The target is an HTH luxR-type domain-containing protein from Actinomycetes: MAAADTPRRDPQVSGLTQRERGVIRLVALGRSNAEIAGELLLGRATVKTHVSRVLTKLKLRDRTQLAAFAHRNGLV

The starting antibody Fv, with heavy (H:) and light (L:) chains each numbered sequentially: VH: QVQLVQSGAEVKKPGASVKVSCKASGYTRTALVIHWVRQAPGQGLEYMGWIIRLFGDTNYAQKFQGRVTMTRDTSISTVYMEVRRLRSDDTAVYYCATFGPRNFVWGQGTLVTVSS VL: DIVMTQSPSSLSASVGDRVTITCRASQNVSDNLHWYQHEPGKAPKLLIYATDNLNGGVTSRFSGSGSGTDFTLTISTLQPEDFATYYCLQSHSDPLTFGGGTKVDIK

Modelled complex:
């Protein structure tokens, strides 16, 4: 049953840095920017910049789309 | 409140490997990223890398790439840090930690002594 | 890796002195620069995060400033409990890197 659920990886995922992947995973888990800043030891402005850059790279409008993207691509 | 409890001190010979565990307990929701830092006697703090506890993603400092492996067992909320091909200059106290404004928890440290 | 250079590597000071420690990054780290205090036998303690934010429970005698590549930790009025080693840590780029430390000794 589970074998049919292996998500396809969007080619854009291979272009993300490990830090960007970490940010995506934490966003998909519902973490706020403050919580992400704590986990990755970043300033909050830097987290906002990372989220914005990831949205731009993936051509996504908002965090809701980013969370959906992460689930489709097995990043959570 | 999260707590990080590390495995006990180890004495190893050069060429061996050591695997240090770090168990997260309590409110572990805030301890998703576990960092590893070491301090050799008389030296400063040295960053080794991180692991995302739930997913196993890792990042290693360049100095340790190829010799260090970090893994996890999510069923017991534990991460592991293994150093292979030990040398005498790997003698240090090894710490796991979660960093952040309200989540500054360090493990108690694990002394690894490498001597012939 | 981003190299963090702390100055001085050690200093001697008296209770009541103002102490200034600097940290220079080899690349721009924005505000992602943090200061830790480390006493022998204890785990490191976060003092300042993101350049100038005082961590909860830390005395206001500690302050941080700077941006980009040049950062400063200031202890306004040195107290006996402040004799320790201080480290900067950058988290802007992986891997995170510590400065070499500044040992503050009693004069």
């Amino acid at each position: 049953m589970a074998a049919a659920d292996t998500p396809r990886r969007d080619p854009q995922v291979s272009g993300l840095t490990q830090r960007e992947r970490g940010v995506i995973r934490l966003v998909a888990l519902g973490r706020s920017n403050a919580e992400i800043a704590g986990e990755l030891l970043l300033g909050r402005a830097t987290v906002k910049t990372h989220v914005s850059r990831v949205l731009t790279k993936l051509k996504l409008r908002d965090r809701t789309q980013l969370a959906a993207f992460a689930h489709r691509n097995g990043l959570v | 409140q999260v707590q990080l409890v590390q495995s006990g001190a180890e004495v190893k010979k050069p060429g061996a490997s050591v695997k240090v565990s770090c168990k997260a307990s309590g409110y572990t929701r805030t301890a998703l990223v576990i960092h590893w830092v070491r301090q050799a006697p008389g030296q400063g703090l040295e960053y080794m890398g991180w692991i995302i506890r739930l997913f196993g993603d890792t990042n290693y400092a360049q100095k340790f790439q190829g010799r260090v492996t970090m893994t996890r067992d999510t069923s017991i909320s534990t991460v592991y840090m293994e150093v292979r091909r030990l040398r005498s200059d790997d003698t240090a106290v090894y710490y796991c930690a979660t960093f952040g404004p309200r989540n500054f928890v360090w493990g108690q440290g694990t002394l690894v002594t490498v001597s012939s | 890796d981003i190299v963090m250079t702390q100055s001085p590597s050690s200093l001697s000071a008296s209770v009541g002195d103002r102490v200034t420690i600097t940290c220079r990054a080899s690349q721009n780290v924005s505000d992602n620069l943090h200061w830790y205090q480390h006493e022998p036998g204890k785990a490191p303690k976060l003092l300042i995060y993101a350049t100038d934010n005082l961590n909860g429970g830390v005395t206001s005698r500690f302050s941080g400033s700077g941006s980009g590549t040049d950062f400063t930790l200031t202890i306004s009025t040195l107290q006996p409990e402040d004799f320790a080693t201080y480290y900067c840590l950058q988290s802007h780029s992986d891997p995170l890197t510590f400065g070499g430390g500044t040992k503050v000794d009693i004069k």

All structures and binding effects described here were computed, and none was measured.

## Round 1

Swapping H:Phe55 to Asn, L:Leu89 to Ile, L:Ser91 to Ala and L:Asp94 to Pro made the antibody less likely to bind, by the model. The variant could not be placed reliably. Originally, H:Phe55 lay against target Arg25, Leu29 and Val76, and L:Asp94 formed a salt bridge with target Arg19. Removing both a hydrophobic ring and a pairing charge may have been costly. The starting design remained the current lead.

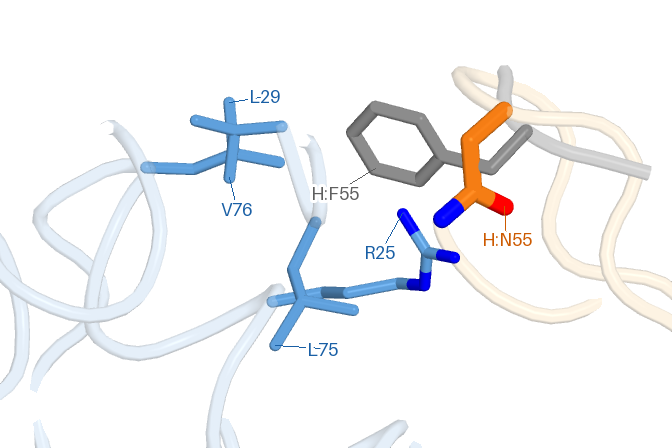
H:Phe55 to Asn, overlaid on the earlier pose near target Arg25, Leu29 and Val76, with the old side chain gray, the new orange and the target blue. Here and below, any dashes link polar atoms that lie close in one sampled model; the discussion ignores those that don't recur across predictions.

## Round 2

With H:Thr30 to Leu, H:Asn59 to His and H:Gly100 to Asn, the modelled likelihood of binding was about unchanged. H:His59 and H:Asn100 hydrogen-bonded to target Gln18 and Glu39 respectively, which their predecessors had not, but H:Val33 lost its backbone bond to Glu39. Added polar contacts need not help, since they must displace water. The swaps were dropped.

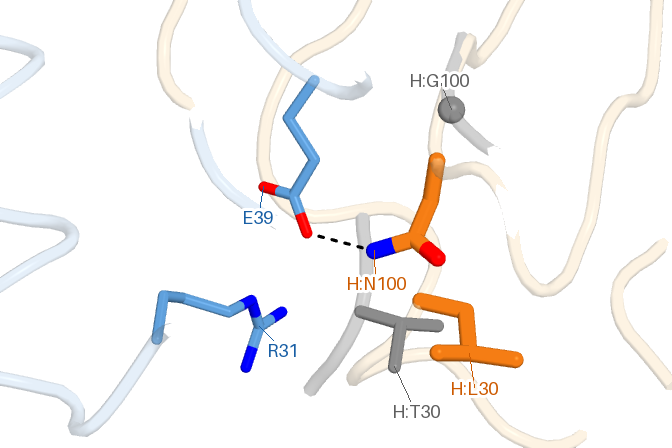
H:Gly100 to Asn and H:Thr30 to Leu, overlaid on the new pose near target Arg31 and Glu39.

## Round 3

H:Asp57 to Lys, H:Gly100 to Arg and L:Ser91 to Asn gave a variant that the model judged less likely to bind, and it was set aside. Its position on the target was uncertain. H:Asp57 had paired with target Arg25, so lysine plausibly turned attraction into repulsion, although the other swaps may have contributed.

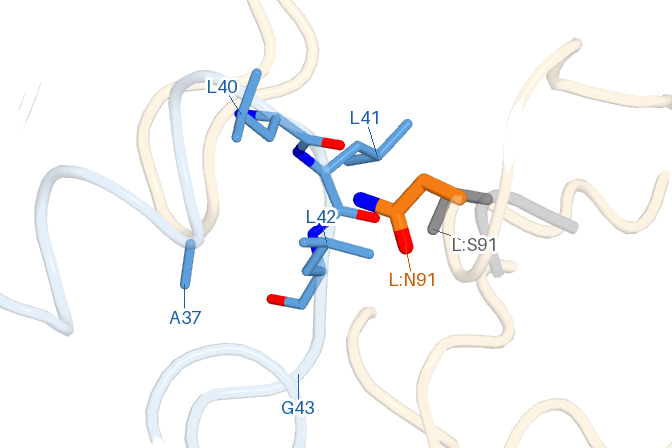
L:Ser91 to Asn, overlaid on the earlier pose near target Leu40, Leu41 and Leu42.

## Round 4

After H:Ile52 to Met, L:Asn32 to Ser, L:Ser91 to Gly and L:His92 to Phe, the model found binding more likely. Where isoleucine had only grazed the target, the longer, flexible H:Met52 settled against its Gly22, Arg25 and Leu26. L:Ser32 preserved hydrogen bonds to target Thr46 and the Gly43 backbone, while L:Phe92 leaned on Thr46 but lacked histidine's backbone bond to target Arg19. L:Gly91 kept its own backbone bond to Arg19 and gave up contact with target Leu41.

Closer nonpolar packing may explain the gain, though no swap was tested alone. This became the current lead.

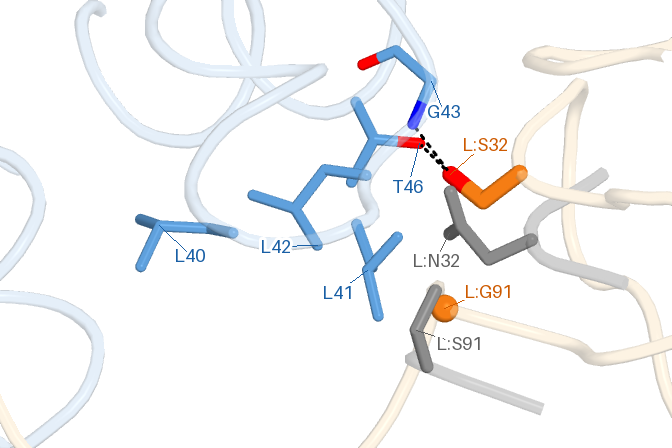
L:Asn32 to Ser and L:Ser91 to Gly near target Leu41, Leu42, Gly43 and Thr46.

## Round 5

H:Ala31 to Met left the antibody about as likely to bind, by the model. Both side chains merely brushed target Glu39, so the extra length apparently found nothing to fill. Alanine stayed.

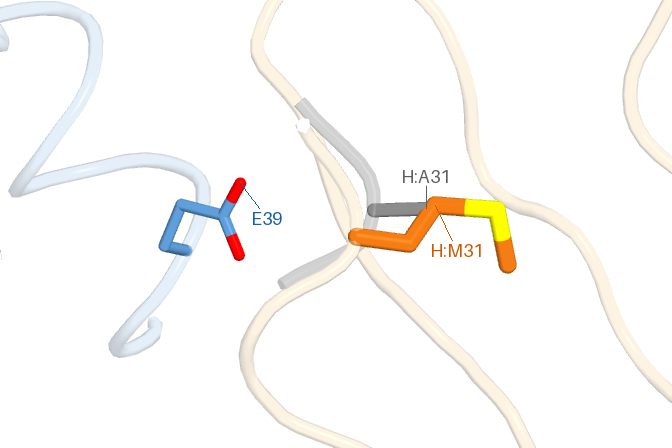
H:Ala31 to Met beside target Glu39.

## Round 6

The combination of H:Arg29 to Gly, H:Ala31 to Ser, L:His34 to Asp and L:Phe92 to Arg was far less likely to bind, by the model, and was discarded. No dependable complex emerged. In the current lead, H:Arg29 paired with target Glu35, L:His34 held target Leu41 through packing and a backbone hydrogen bond, and L:Phe92 rested on target Thr46. Burying an aspartate beside a leucine is one plausible penalty.

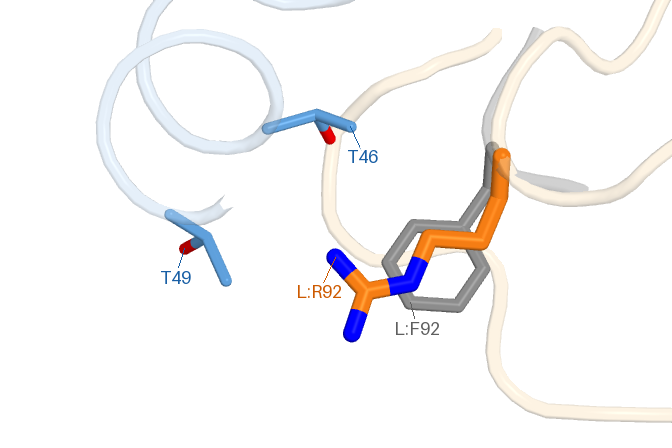
L:Phe92 to Arg near target Thr46 and Thr49.

## Round 7

Swapping H:Val33 to Ala, H:His35 to Ala, L:Phe92 to Trp and L:Leu96 to Asp lowered the modelled likelihood of binding. Only the old contacts could be trusted: H:Val33, H:His35 and L:Leu96 together surrounded target Leu40 and Leu41. Trimming that pocket while adding a charge probably suited the leucines poorly. Nothing was kept.

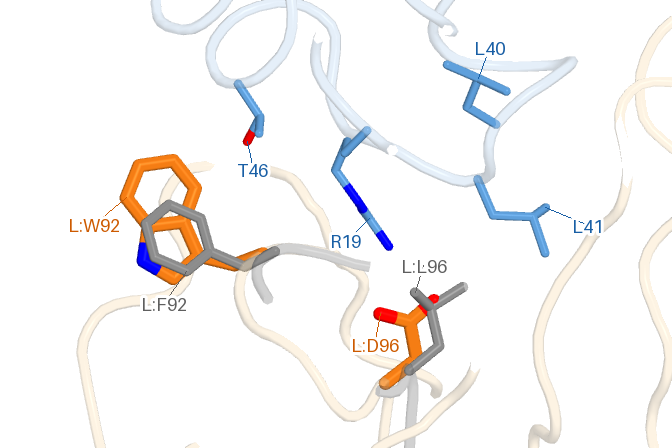
L:Phe92 to Trp and L:Leu96 to Asp near target Arg19, Leu40, Leu41 and Thr46.

## Round 8

With H:Leu54 to Tyr, H:Phe55 to Leu, L:Phe92 to Leu and L:Asp94 to Asn, the antibody was less likely to bind, by the model. Its placement was unresolved. As in round 1, the ring beside target Leu29 and the charge facing target Arg19 were removed together, so their effects could not be separated. The current lead stood.

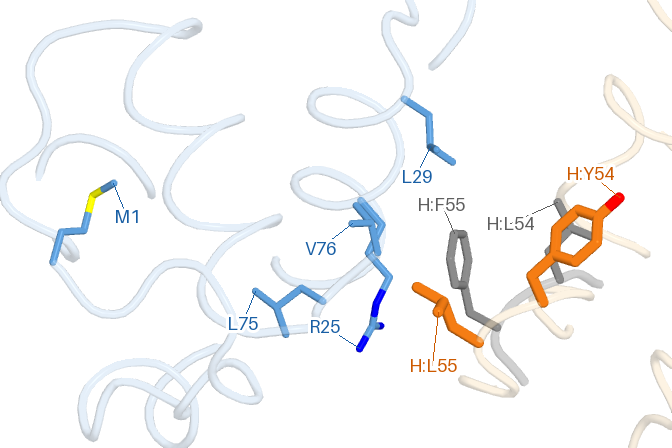
H:Phe55 to Leu and H:Leu54 to Tyr near target Arg25, Leu29 and Val76.

## Round 9

H:Leu32 to Ala, H:Asp57 to Ser, H:Thr58 to Ile and L:Ser32 to Phe made binding far less likely in the model, and all were dropped. No credible arrangement was found. Serine could not replace the H:Asp57 salt bridge to target Arg25. Phenylalanine could not make the side-chain hydrogen bonding of L:Ser32 near target Gly43 and Thr46, and may have crowded that turn.

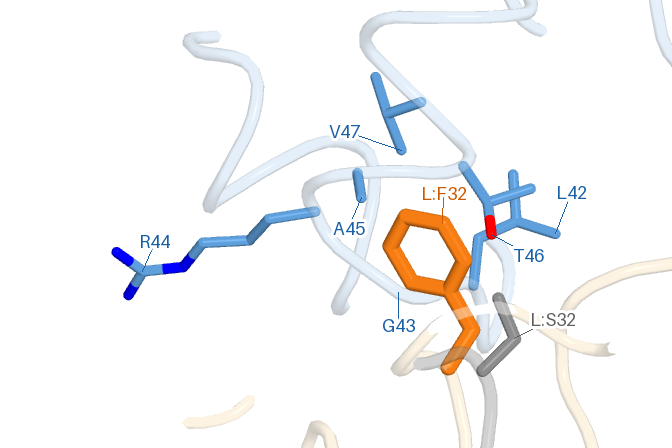
L:Ser32 to Phe, overlaid on the earlier pose near target Leu42, Gly43 and Thr46.

## Round 10

Swapping H:Arg29 to Ser, H:Thr30 to Arg and L:Leu96 to Tyr made the antibody more likely to bind, by the model. H:Arg30 took over the salt bridge to target Glu35 and the backbone bond to target Arg31. L:Tyr96 retained leucine's contact with target Leu41 and also reached Leu40, hydrogen-bonding to its backbone. L:Phe92 gained a backbone bond to target Arg19.

Tyrosine's ring and hydroxyl seem well matched to a hydrophobic patch with exposed backbone, though the credit cannot be divided among the swaps. The variant became the current lead.

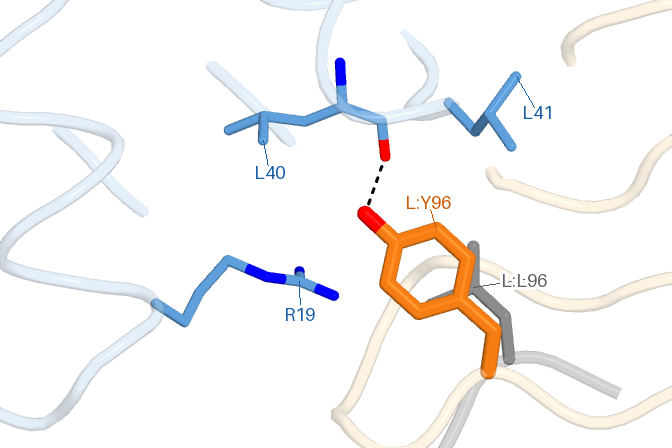
L:Leu96 to Tyr near target Arg19, Leu40 and Leu41.

## Round 11

The model rated a variant with H:Phe55 to Ile, H:Thr58 to Gln, H:Phe99 to Asp and L:Ser32 to Asn less likely to bind. H:Ile55 still met target Arg25 and Val76 but no longer reached Leu29. H:Asp99 put a negative charge against target Glu39, and L:Asn32 kept serine's hydrogen bonds but lost contact with target Leu42. Thinner packing and charge repulsion may both have mattered. The swaps were not retained.

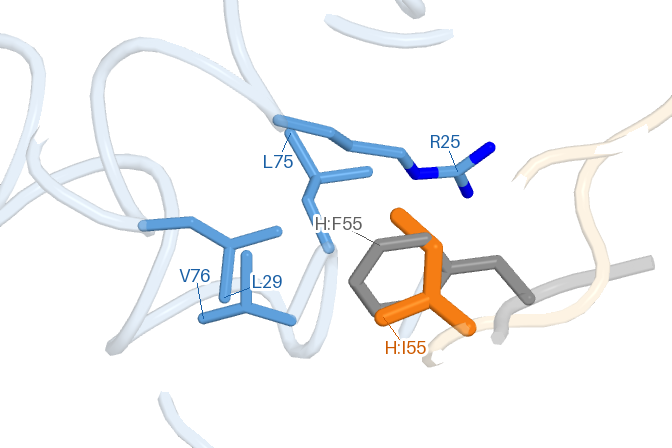
H:Phe55 to Ile near target Arg25, Leu29 and Val76.

## Round 12

H:Ala31 to Gly, alone, made binding less likely, by the model. The faint contact with target Glu39 vanished, as did backbone bonds from H:Arg30 to target Arg31 and from H:Leu32 and H:Val33 to Glu39, although some packing appeared elsewhere. Since methionine had been tolerated, glycine's flexibility may have loosened the loop. Alanine was kept.

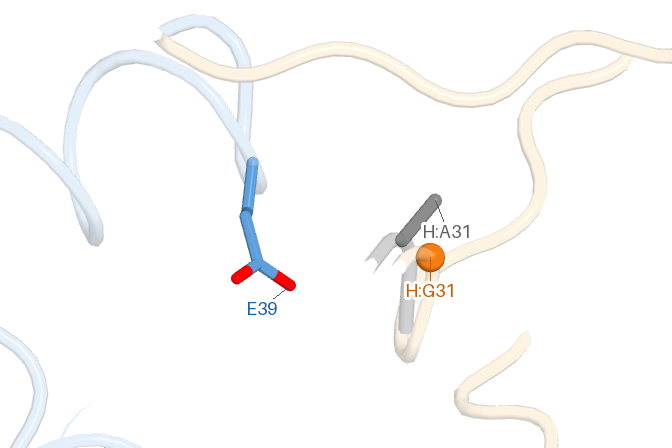
H:Ala31 to Gly beside target Glu39.

## Round 13

With H:Phe104 to Gln, the antibody was far more likely to bind, by the model. Phenylalanine had touched target Leu41, whereas glutamine made no lasting target contact. H:Phe99 now met Leu41, H:Trp50 met target Leu40, and H:Ser29 bonded through its backbone to target Arg31.

Removing the ring may have let neighbors settle around the leucines, but the contacts do not explain so large a gain. Round 12 showed similar packing and lost the very backbone bonds that disappeared here. This variant became the current lead.

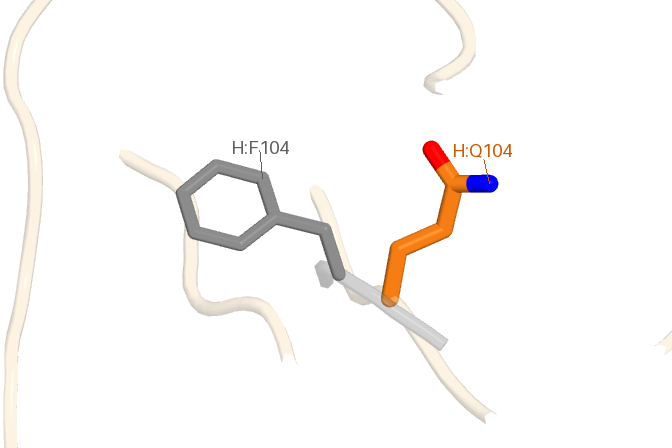
H:Phe104 to Gln, overlaid on the new pose, with no target residue close enough to be drawn.

## Round 14

L:His34 to Val made little difference to the modelled likelihood of binding. Valine still touched target Leu41, but lost histidine's hydrogen bond to that backbone and its contact with target Leu42. The bond therefore seemed dispensable when a nonpolar side chain filled the site. Histidine stayed.

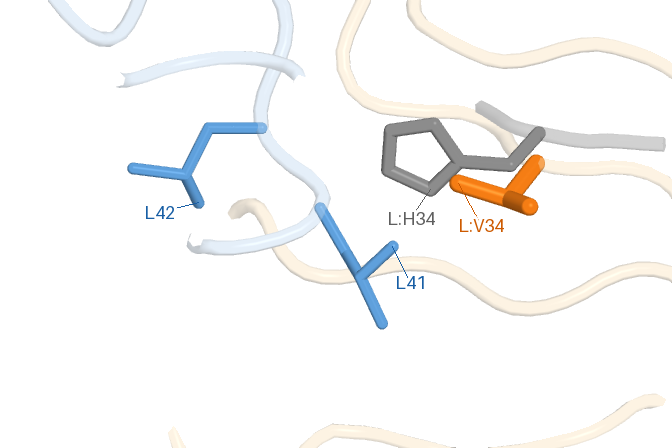
L:His34 to Val beside target Leu41 and Leu42.

## Round 15

H:Phe55 to Ile, H:Asp57 to Val, H:Pro101 to Leu and L:Ser32 to Arg left the antibody far less likely to bind, by the model, and were rejected. The complex was too uncertain to read. H:Phe55 and H:Asp57 had both engaged target Arg25, and H:Pro101 had rested on target Glu35. Replacing the compact L:Ser32 may also have brought bulk and like charge near target Arg44.

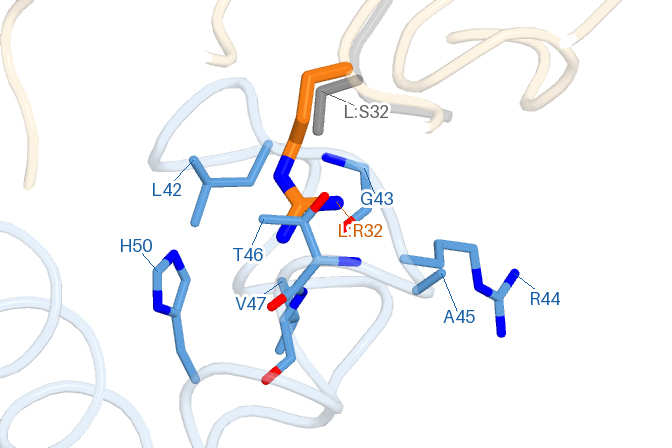
L:Ser32 to Arg, overlaid on the earlier pose near target Gly43, Arg44 and Thr46.

## What the predictions favor

The best design came from round 13 and also carried the swaps of rounds 4 and 10. It was predicted to be far more likely to bind than the start, with moderate confidence in its interface.

Its sequence: VH: QVQLVQSGAEVKKPGASVKVSCKASGYTSRALVIHWVRQAPGQGLEYMGWIMRLFGDTNYAQKFQGRVTMTRDTSISTVYMEVRRLRSDDTAVYYCATFGPRNQVWGQGTLVTVSS VL: DIVMTQSPSSLSASVGDRVTITCRASQNVSDSLHWYQHEPGKAPKLLIYATDNLNGGVTSRFSGSGSGTDFTLTISTLQPEDFATYYCLQGFSDPYTFGGGTKVDIK

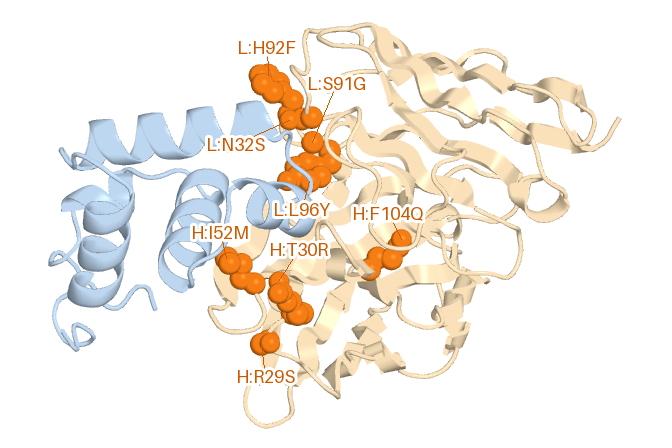
The final complex, with the target pale blue, the binder pale orange and the changed side chains as orange spheres.

The predictions favor enclosing target Leu40 and Leu41 with uncharged, largely nonpolar side chains (H:Val33, H:Trp50, H:Phe99), plus residues that also bond to the nearby target backbone (H:His35, L:Tyr96). They favor H:Met52 and aromatic H:Phe55 along the target surface from Gly22 to Leu29, and a small polar residue at L:32 beside target Gly43 and Thr46. Complementary charges complete the interface: H:Asp57 for target Arg25, L:Asp94 for Arg19 and H:Arg30 for Glu35.

Single swaps argued for glutamine over phenylalanine at H:104 and against glycine at H:31. Combined swaps suggested, less firmly, avoiding acids beside target Glu39 and Leu41, bulk at L:32, and loss of the H:55 ring or either salt-bridging aspartate.